# Redesigning a minibinder for a PadR family regulator

The target is a PadR family transcriptional regulator from the Terrabacteria group, possibly a single domain of it: MTTKILKLTPLTEATYYTLLALNEPLHGYGIIKKVEEMTSGRLILAAGTLYGVLTSLQKYQLIELDHEEEDNKKKKVYRITPLGRDLLDYELRRLEEMVANGKRGVSK

The starting binder has 66 residues: DEEEEVREKMEELKEKLLEKYPGTAAEFFADLAYDMLDEEPFTPAQVEAFADEFEASVEAREKANQ

Computed backbone of the complex, before any changes:
């Protein structure tokens, strides 16, 4: 991972969950629904937020268009790249450290 | 027919967005709206709410790009 990609961390929740949702190929509305499902209704991505997240993730080659779904040319389908998965793994390790430290630091 | 009314409203939104905001942002929001209609039944009120959100989002994006 390059310095430019590491500067994206810590990820916003919108970016994190969008990237995580794209472990499977999804179109834009599918991403919104998947993120809503993963967060039990807590996070519902606004359209503008999703547009900005997808634009940024494509710019850094963390996601790509999935050309296997082009039978419907109006429906753009995205998926995570190996680089996107590396970033997701890096962020997950950071969050695991925070959780572990939090459990030890809380007086319960 | 509620489905036909929803489809008509979405076509009007798509035309308005593409006319006012030609570009990738407007195309994304129009495609997203059609994806929604393909996936779930929506009431006219829900479509109106999404239309307002989409237009606001497109406007903000185009303004930030200037």
């Amino acid at each position: 991972m390059t310095t430019k990609i590491l500067k994206l961390t810590p990820l916003t929740e919108a970016t994190y969950y969008t990237l995580l949702a794209l472990n499977e190929p999804l179109h834009g509305y599918g991403i919104i629904k998947k993120v809503e499902e993963m967060t039990s209704g807590r996070l519902i991505l606004a359209a503008g937020t999703l547009y900005g997240v997808l634009t940024s993730l494509q710019k850094y080659q963390l996601i790509e268009l999935d050309h296997e779904e082009e039978d419907n040319k109006k429906k753009k389908v995205y998926r995570i790249t190996p680089l996107g998965r590396d970033l997701l793994d890096y962020e997950l390790r950071r969050l695991e450290e925070m959780v572990a430290n939090g459990k030890r630091g809380v007086s319960k | 027919d509620e489905e036909e009314e929803v489809r008509e409203k979405m076509e009007e939104l798509k035309e308005k967005l593409l006319e006012k905001y030609p570009g990738t942002a407007a195309e994304f929001f129009a495609d997203l709206a059609y994806d929604m209609l393909d996936e779930e039944p929506f009431t006219p009120a829900q479509v109106e709410a999404f239309a307002d959100e989409f237009e606001a989002s497109v406007e903000a994006r185009e303004k930030a790009n200037q």

On the target, the site includes a patch formed by H27, G28, Y29 and I32, a helical stretch from A47 to S56, and the lysines K33, K75 and K76. The binder meets it mainly with helices 2 and 3. All structures here are computer models, and the effects on binding are predicted from them rather than measured. Below, residues belong to the binder unless marked as the target's.

## Trial 1: M36K/P44L

Problem: M36 in helix 2 rests against target Y29, while P44 in helix 3 makes no lasting target contact. What do lysine and leucine do here?

Solution: The pair is predicted to strengthen binding and is kept. K36 still lies against target Y29 and adds a hydrogen bond to it, although the loop residues E40 and F42 each lose a contact. Leucine may also suit the helix better than proline, so either swap could be responsible.

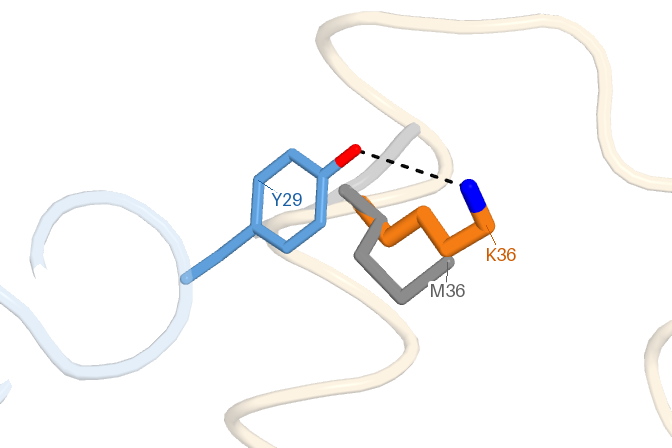
M36K beside target Y29, with the old side chain gray, the new one orange and the target blue. Each close-up shows one of several predicted models, with close polar atoms joined by dashes; some don't hold up in repeat predictions, and the text doesn't count them.

## Trial 2: M10I/D52R

Problem: Neither M10 in helix 1 nor D52 in helix 3 steadily touches the target. Can swapping them matter?

Solution: Yes, the swaps are expected to enhance affinity, and both carry forward. Neither new residue engages the target, but E40 regains a salt bridge to target K33 and S57 hydrogen-bonds to the backbone of target G48. The effect is presumably indirect.

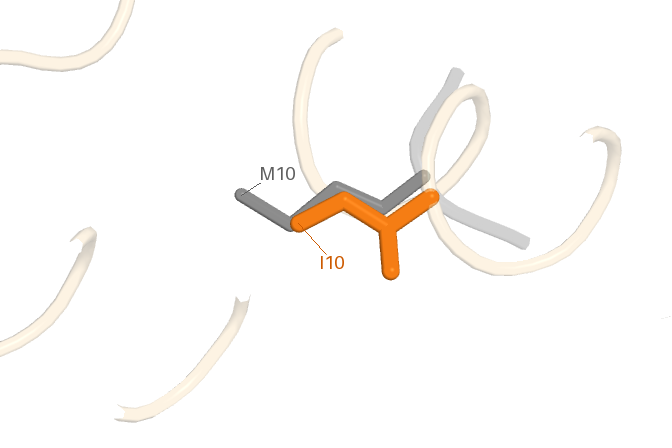
M10I, with no target residue near enough to draw.

## Trial 3: D31Y/D35A

Problem: In helix 2, D31 forms a salt bridge with target K76. D35 forms one with target K75 and touches target H27 and Y29. What follows when both acids go?

Solution: Predicted binding weakens sharply, and the swaps are dropped. The variant cannot be placed reliably on the target. Lost charge pairing or the bulk of tyrosine may be the cause.

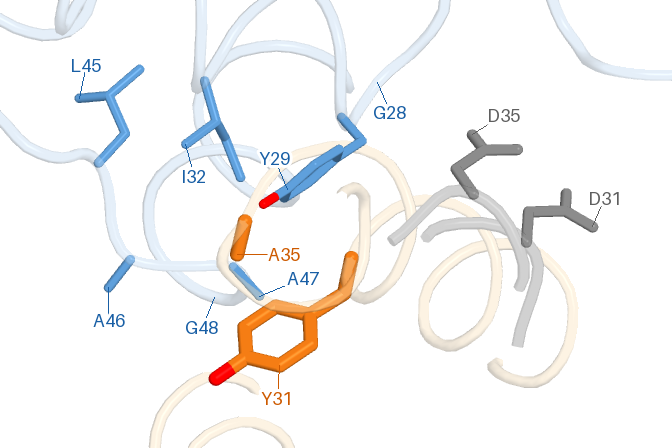
D31Y/D35A laid onto the earlier design's pose, with target G28, Y29, I32 and L45 to G48.

## Trial 4: L32V/S57Q

Problem: L32 in helix 2 sits among target G28, Y29, I32 and A47, and S57 in helix 3 bonds to the backbone of target G48. What if the first shrinks and the second grows?

Solution: This is expected to enhance affinity, giving a new best design so far. V32 only grazes the same neighbors, while Q57 hydrogen-bonds to the backbone of both target G48 and T49. Valine may let the helix settle closer, glutamine's reach may help, or both.

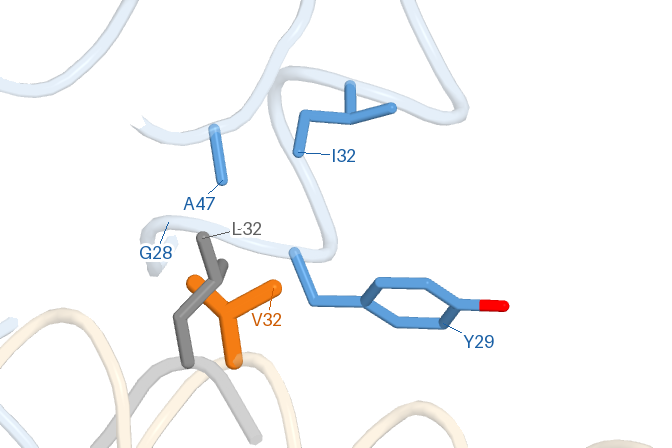
L32V with target G28, Y29, I32 and A47.

## Trial 5: T24S/D35N

Problem: T24 in helix 2 hydrogen-bonds to target Y51. D35 bonds to target H27 and pairs with target K75. How do two conservative swaps fare?

Solution: They are predicted to weaken binding and are set aside. S24 keeps its bond, but N35 loses the one to target H27 and trades the salt bridge for a hydrogen bond. That points tentatively to asparagine, which takes up the same room without the charge.

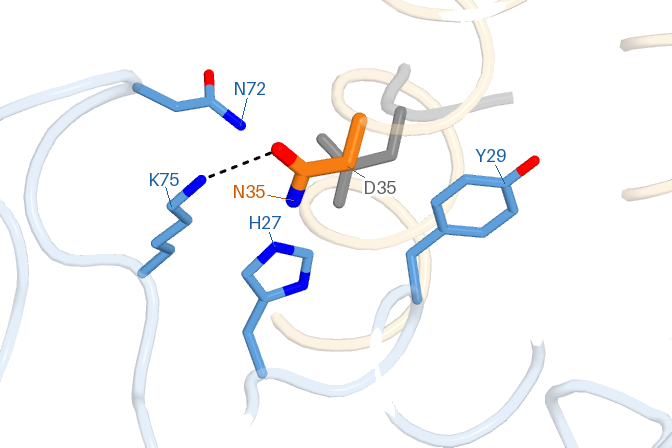
D35N with target H27, Y29, N72 and K75.

## Trial 6: E27D/F28M

Problem: In helix 2, E27 brushes target K76, and F28 lies against target G28, A47, L50, Y51 and L54. What do a shorter acid and a flexible nonpolar chain bring?

Solution: Expected affinity falls, so neither is adopted. D27 forms a salt bridge with target K76, but M28 misses target A47 and L54, and T24 and A25 lose their hydrogen bonds to target Y51. These losses may outweigh the gains in this combination.

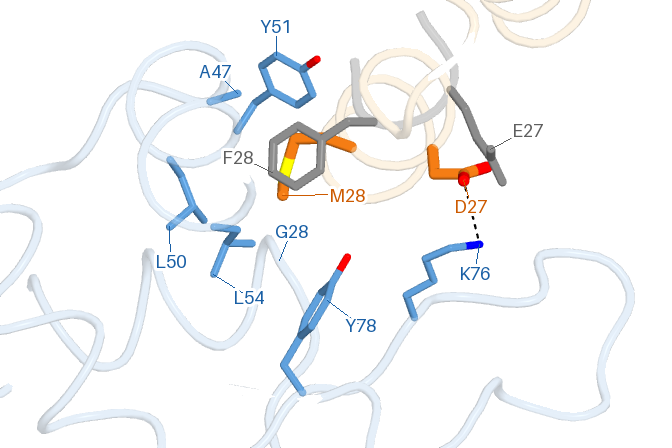
E27D/F28M with target G28, A47, L50, Y51, L54, K76 and Y78.

## Trial 7: R61F

Problem: R61 in helix 3 touches target G52 and hydrogen-bonds to its backbone. How does an aromatic ring compare?

Solution: This single swap is predicted to strengthen binding and joins the best design so far. F61 gives up the bond but covers target G52 and T55. Glycine leaves a helix surface exposed, which probably suits a flat ring.

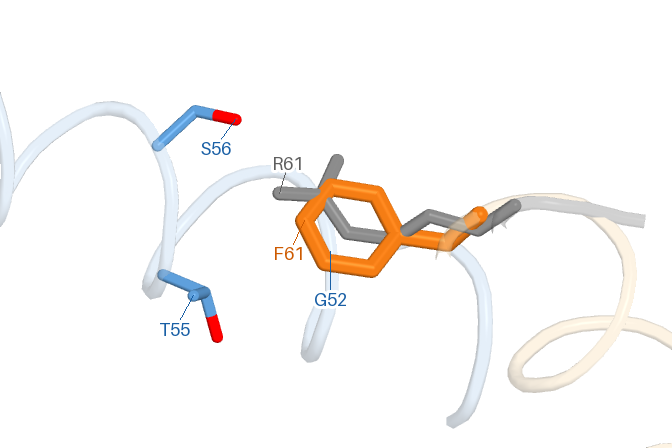
R61F with target G52, T55 and S56.

## Trial 8: V47A

Problem: V47 in helix 3 has no stable contact with the target. Does trimming it register?

Solution: Predicted binding is essentially unchanged, and valine stays. A47 makes no steady contact either. E39 gains a hydrogen bond to target Y29 while Q57 loses one to target T49, perhaps an even trade.

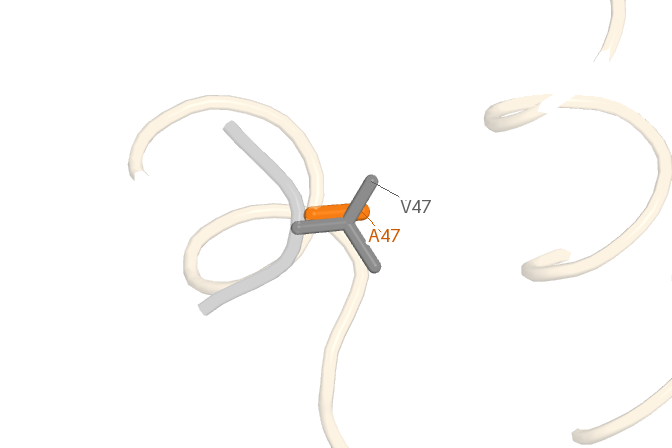
V47A, with no target residue close enough to show.

## Trial 9: T24S/F28M

Problem: T24 bonds to target Y51, and F28 contacts target G28, L50, Y51 and L54. What happens when both change?

Solution: Affinity is expected to stay about level, and the best design so far stands. S24 loses the bond and M28 no longer reaches target L54, but D31 gains a hydrogen bond to target H27, which may compensate.

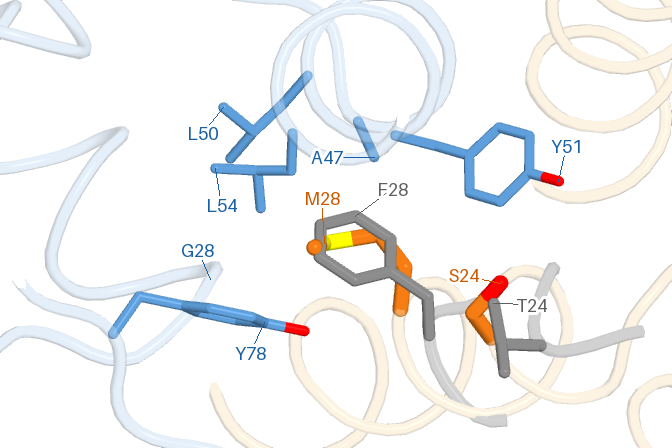
T24S/F28M with target G28, A47, L50, Y51, L54 and Y78.

## Trial 10: F54Y/F61N

Problem: Along helix 3, F54 covers target A47, G48 and Y51, and F61 covers target G52 and T55. How does this surface take more polar residues?

Solution: The swaps are expected to reduce affinity and are discarded. Y54 keeps the same partners, whereas N61 leaves target G52 and T55 for the backbone of target G48. Losing the ring at 61 is the likelier cause, though the added hydroxyl at 54 could contribute.

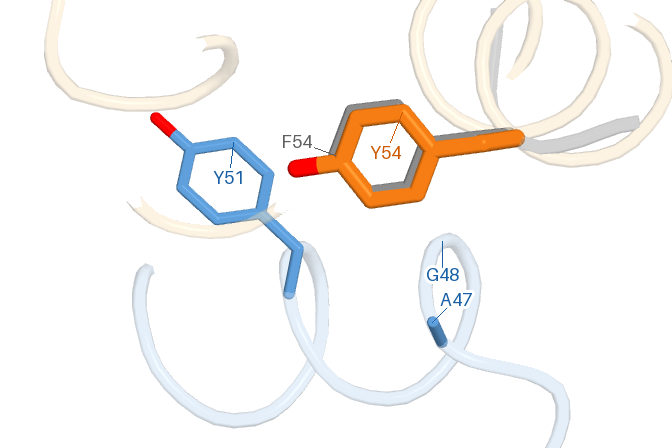
F54Y with target A47, G48 and Y51.

## Trial 11: K36F/Q57E

Problem: K36 leans on target Y29, and Q57 bonds to the backbone of target G48 and T49. What comes of a ring at one position and an acid at the other?

Solution: Weaker binding is predicted, so K36 and Q57 remain. The new residues make the same contacts as the old, which leaves the result unexplained.

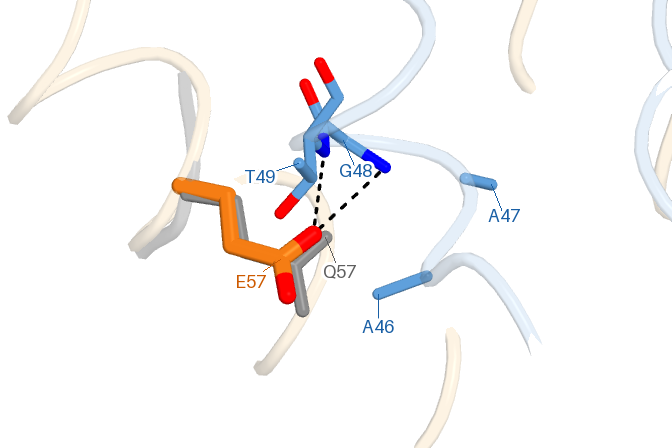
Q57E with target A46, A47, G48 and T49.

## Trial 12: E27A/E40G

Problem: E27 now forms a salt bridge with target K76, while E40 in the loop only skims target Y29. What is the effect of removing both acids?

Solution: A large drop in affinity is expected, and the pair is rejected. No dependable binding pose emerges. The missing salt bridge, a looser loop or less attraction to the target's lysines could each play a part.

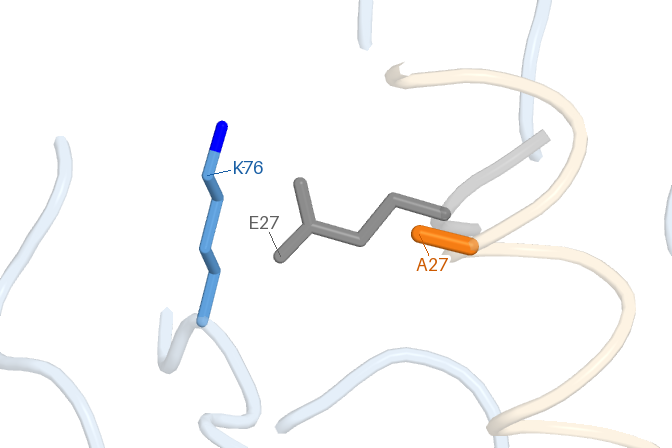
E27A with target K76.

## Trial 13: I10M/V32L

Problem: I10 has no steady target contact, and V32 lightly touches target Y29, I32 and A47. What does restoring the starting residues do?

Solution: It is predicted to weaken binding greatly, so I10 and V32 stay. L32 presses more fully on the patch, but F28 loses target G28 and A25 loses its backbone bond to target Y51. Leucine may prop the helix away, although I10M could share the blame.

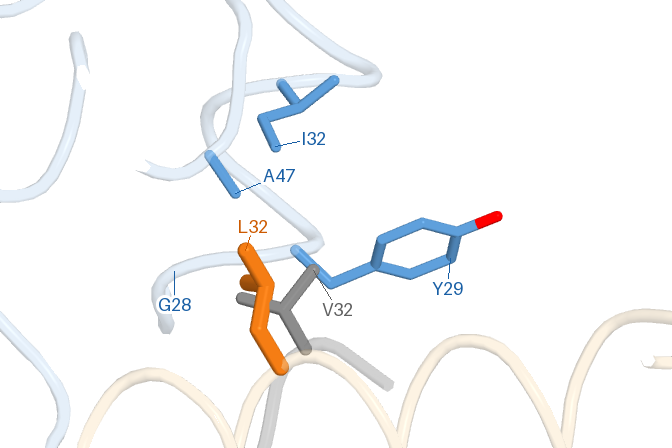
V32L with target G28, Y29, I32 and A47.

## Trial 14: D35M/F54S

Problem: D35 engages target H27, Y29 and K75, while F54 rests on target A47, G48 and Y51. What if the acid turns nonpolar and the ring becomes a small polar group?

Solution: Expected affinity falls steeply, and neither swap is kept. Without a trustworthy pose, the new contacts are unknown. Methionine may crowd position 35, and serine probably cannot cover the surface that F54 does.

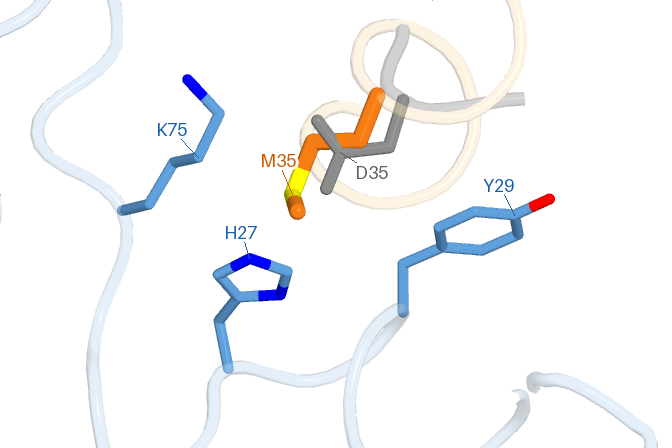
D35M with target H27, Y29 and K75.

## Trial 15: E27D/D35I

Problem: E27 and D35 pair with target K76 and K75, respectively. How do a shorter acid and a branched nonpolar residue serve?

Solution: Binding is predicted to be much weaker, leaving the best design so far unchanged. Again the binder has no convincing placement. Since D27 retains its charge, uncharged bulk at 35 is a plausible cause, but the two effects are not separated.

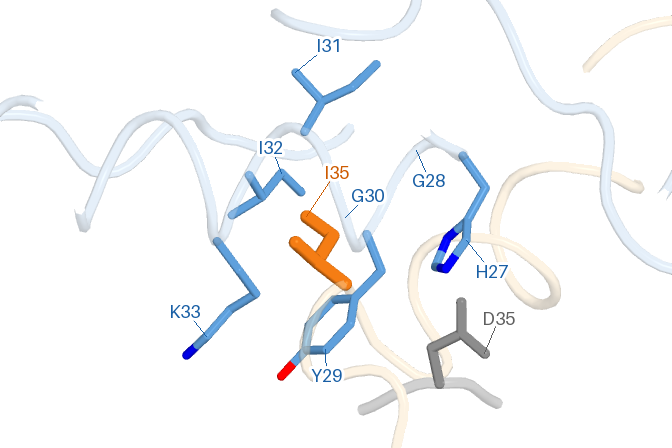
D35I laid onto the earlier design's pose, with target H27 through K33.

## Trial 16: F28M/D35G

Problem: F28 touches target G28, L50, Y51 and L54, and D35 engages target H27, Y29 and K75. What results from methionine at 28 and no side chain at 35?

Solution: Together they are expected to enhance affinity, and both carry forward. M28 keeps all those partners except target L54, and G35 just brushes target Y29. The salt bridge to target K75 and two bonds to target Y51 disappear, but D31 now hydrogen-bonds to target H27 and the backbone of target G28.

D31 also reaches target H27 in both earlier F28M trials, with no predicted gain. Glycine may supply the room for it to settle further in.

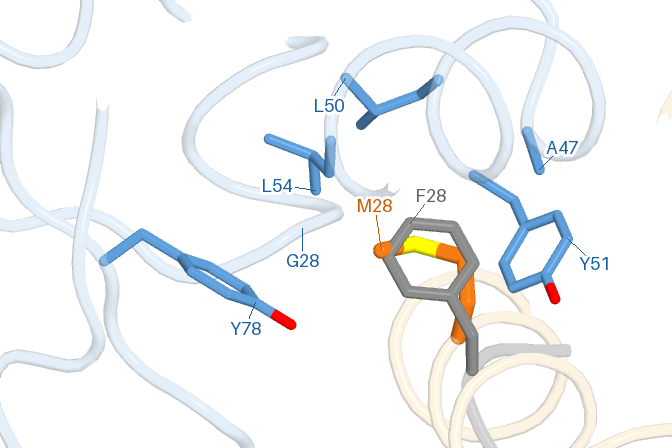
F28M with target G28, A47, L50, Y51, L54 and Y78.

## Trial 17: V32W

Problem: V32 now nestles against target Y29, I32 and A47. What does tryptophan do in its place?

Solution: This swap alone is predicted to weaken binding severely, so valine is retained. W32 touches target Y29 and A47 but loses target I32. As with leucine, the side chain seems too large for the spot.

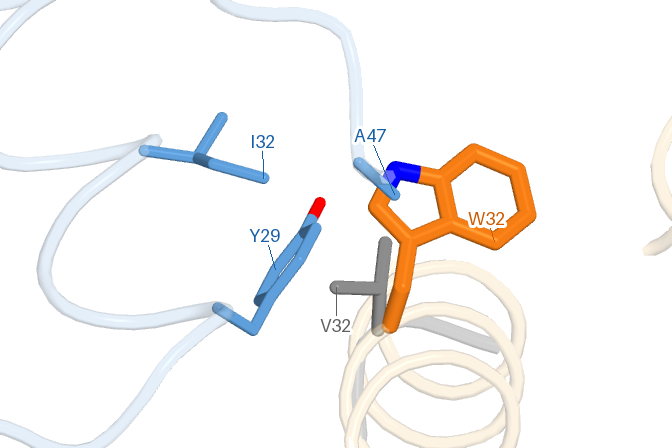
V32W with target Y29, I32 and A47.

## The final design

The overall best design comes from trial 16: DEEEEVREKIEELKEKLLEKYPGTAAEMFADVAYGKLDEEPFTLAQVEAFAREFEAQVEAFEKANQ

It carries M10I/F28M/L32V/D35G/M36K/P44L/D52R/S57Q/R61F. Its interface is modelled with confidence, and it is predicted to bind far more strongly than the starting design.

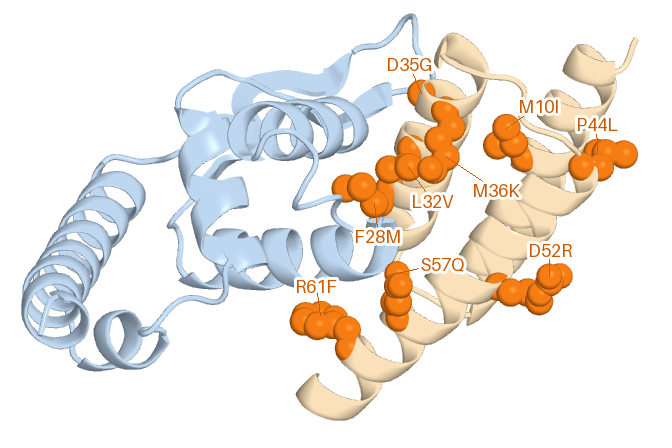
The final complex, with the target pale blue, the binder pale orange and side chains that differ from the start as orange spheres.

## What this target wants from a binder

Along the target helix from A47 to T55, the predictions favor broad nonpolar cover from M28, F54 and F61, with Q57 bonding to the exposed backbone. The ring at 61 has the clearest support, since its gain comes from a single swap. Pairs that make 54 and 61 more polar, or put a ring at 36 and an acid at 57, lower expected affinity.

Around target H27 to I32, the predictions favor a close fit: a small nonpolar valine at 32, aspartate at 31 for hydrogen bonds, and K36 against target Y29. Position 35 appears to suit aspartate, or glycine when paired with M28. Larger residues at 32 look best avoided, as do asparagine, methionine, isoleucine and alanine at 35, though each of those four is tested only beside another swap.

At the edges, the favored design sets acids against lysines, E27 with target K76 and E39 with target K33. Positions outside the interface also deserve attention, as M10I/D52R improves predicted binding with no steady target contact of its own.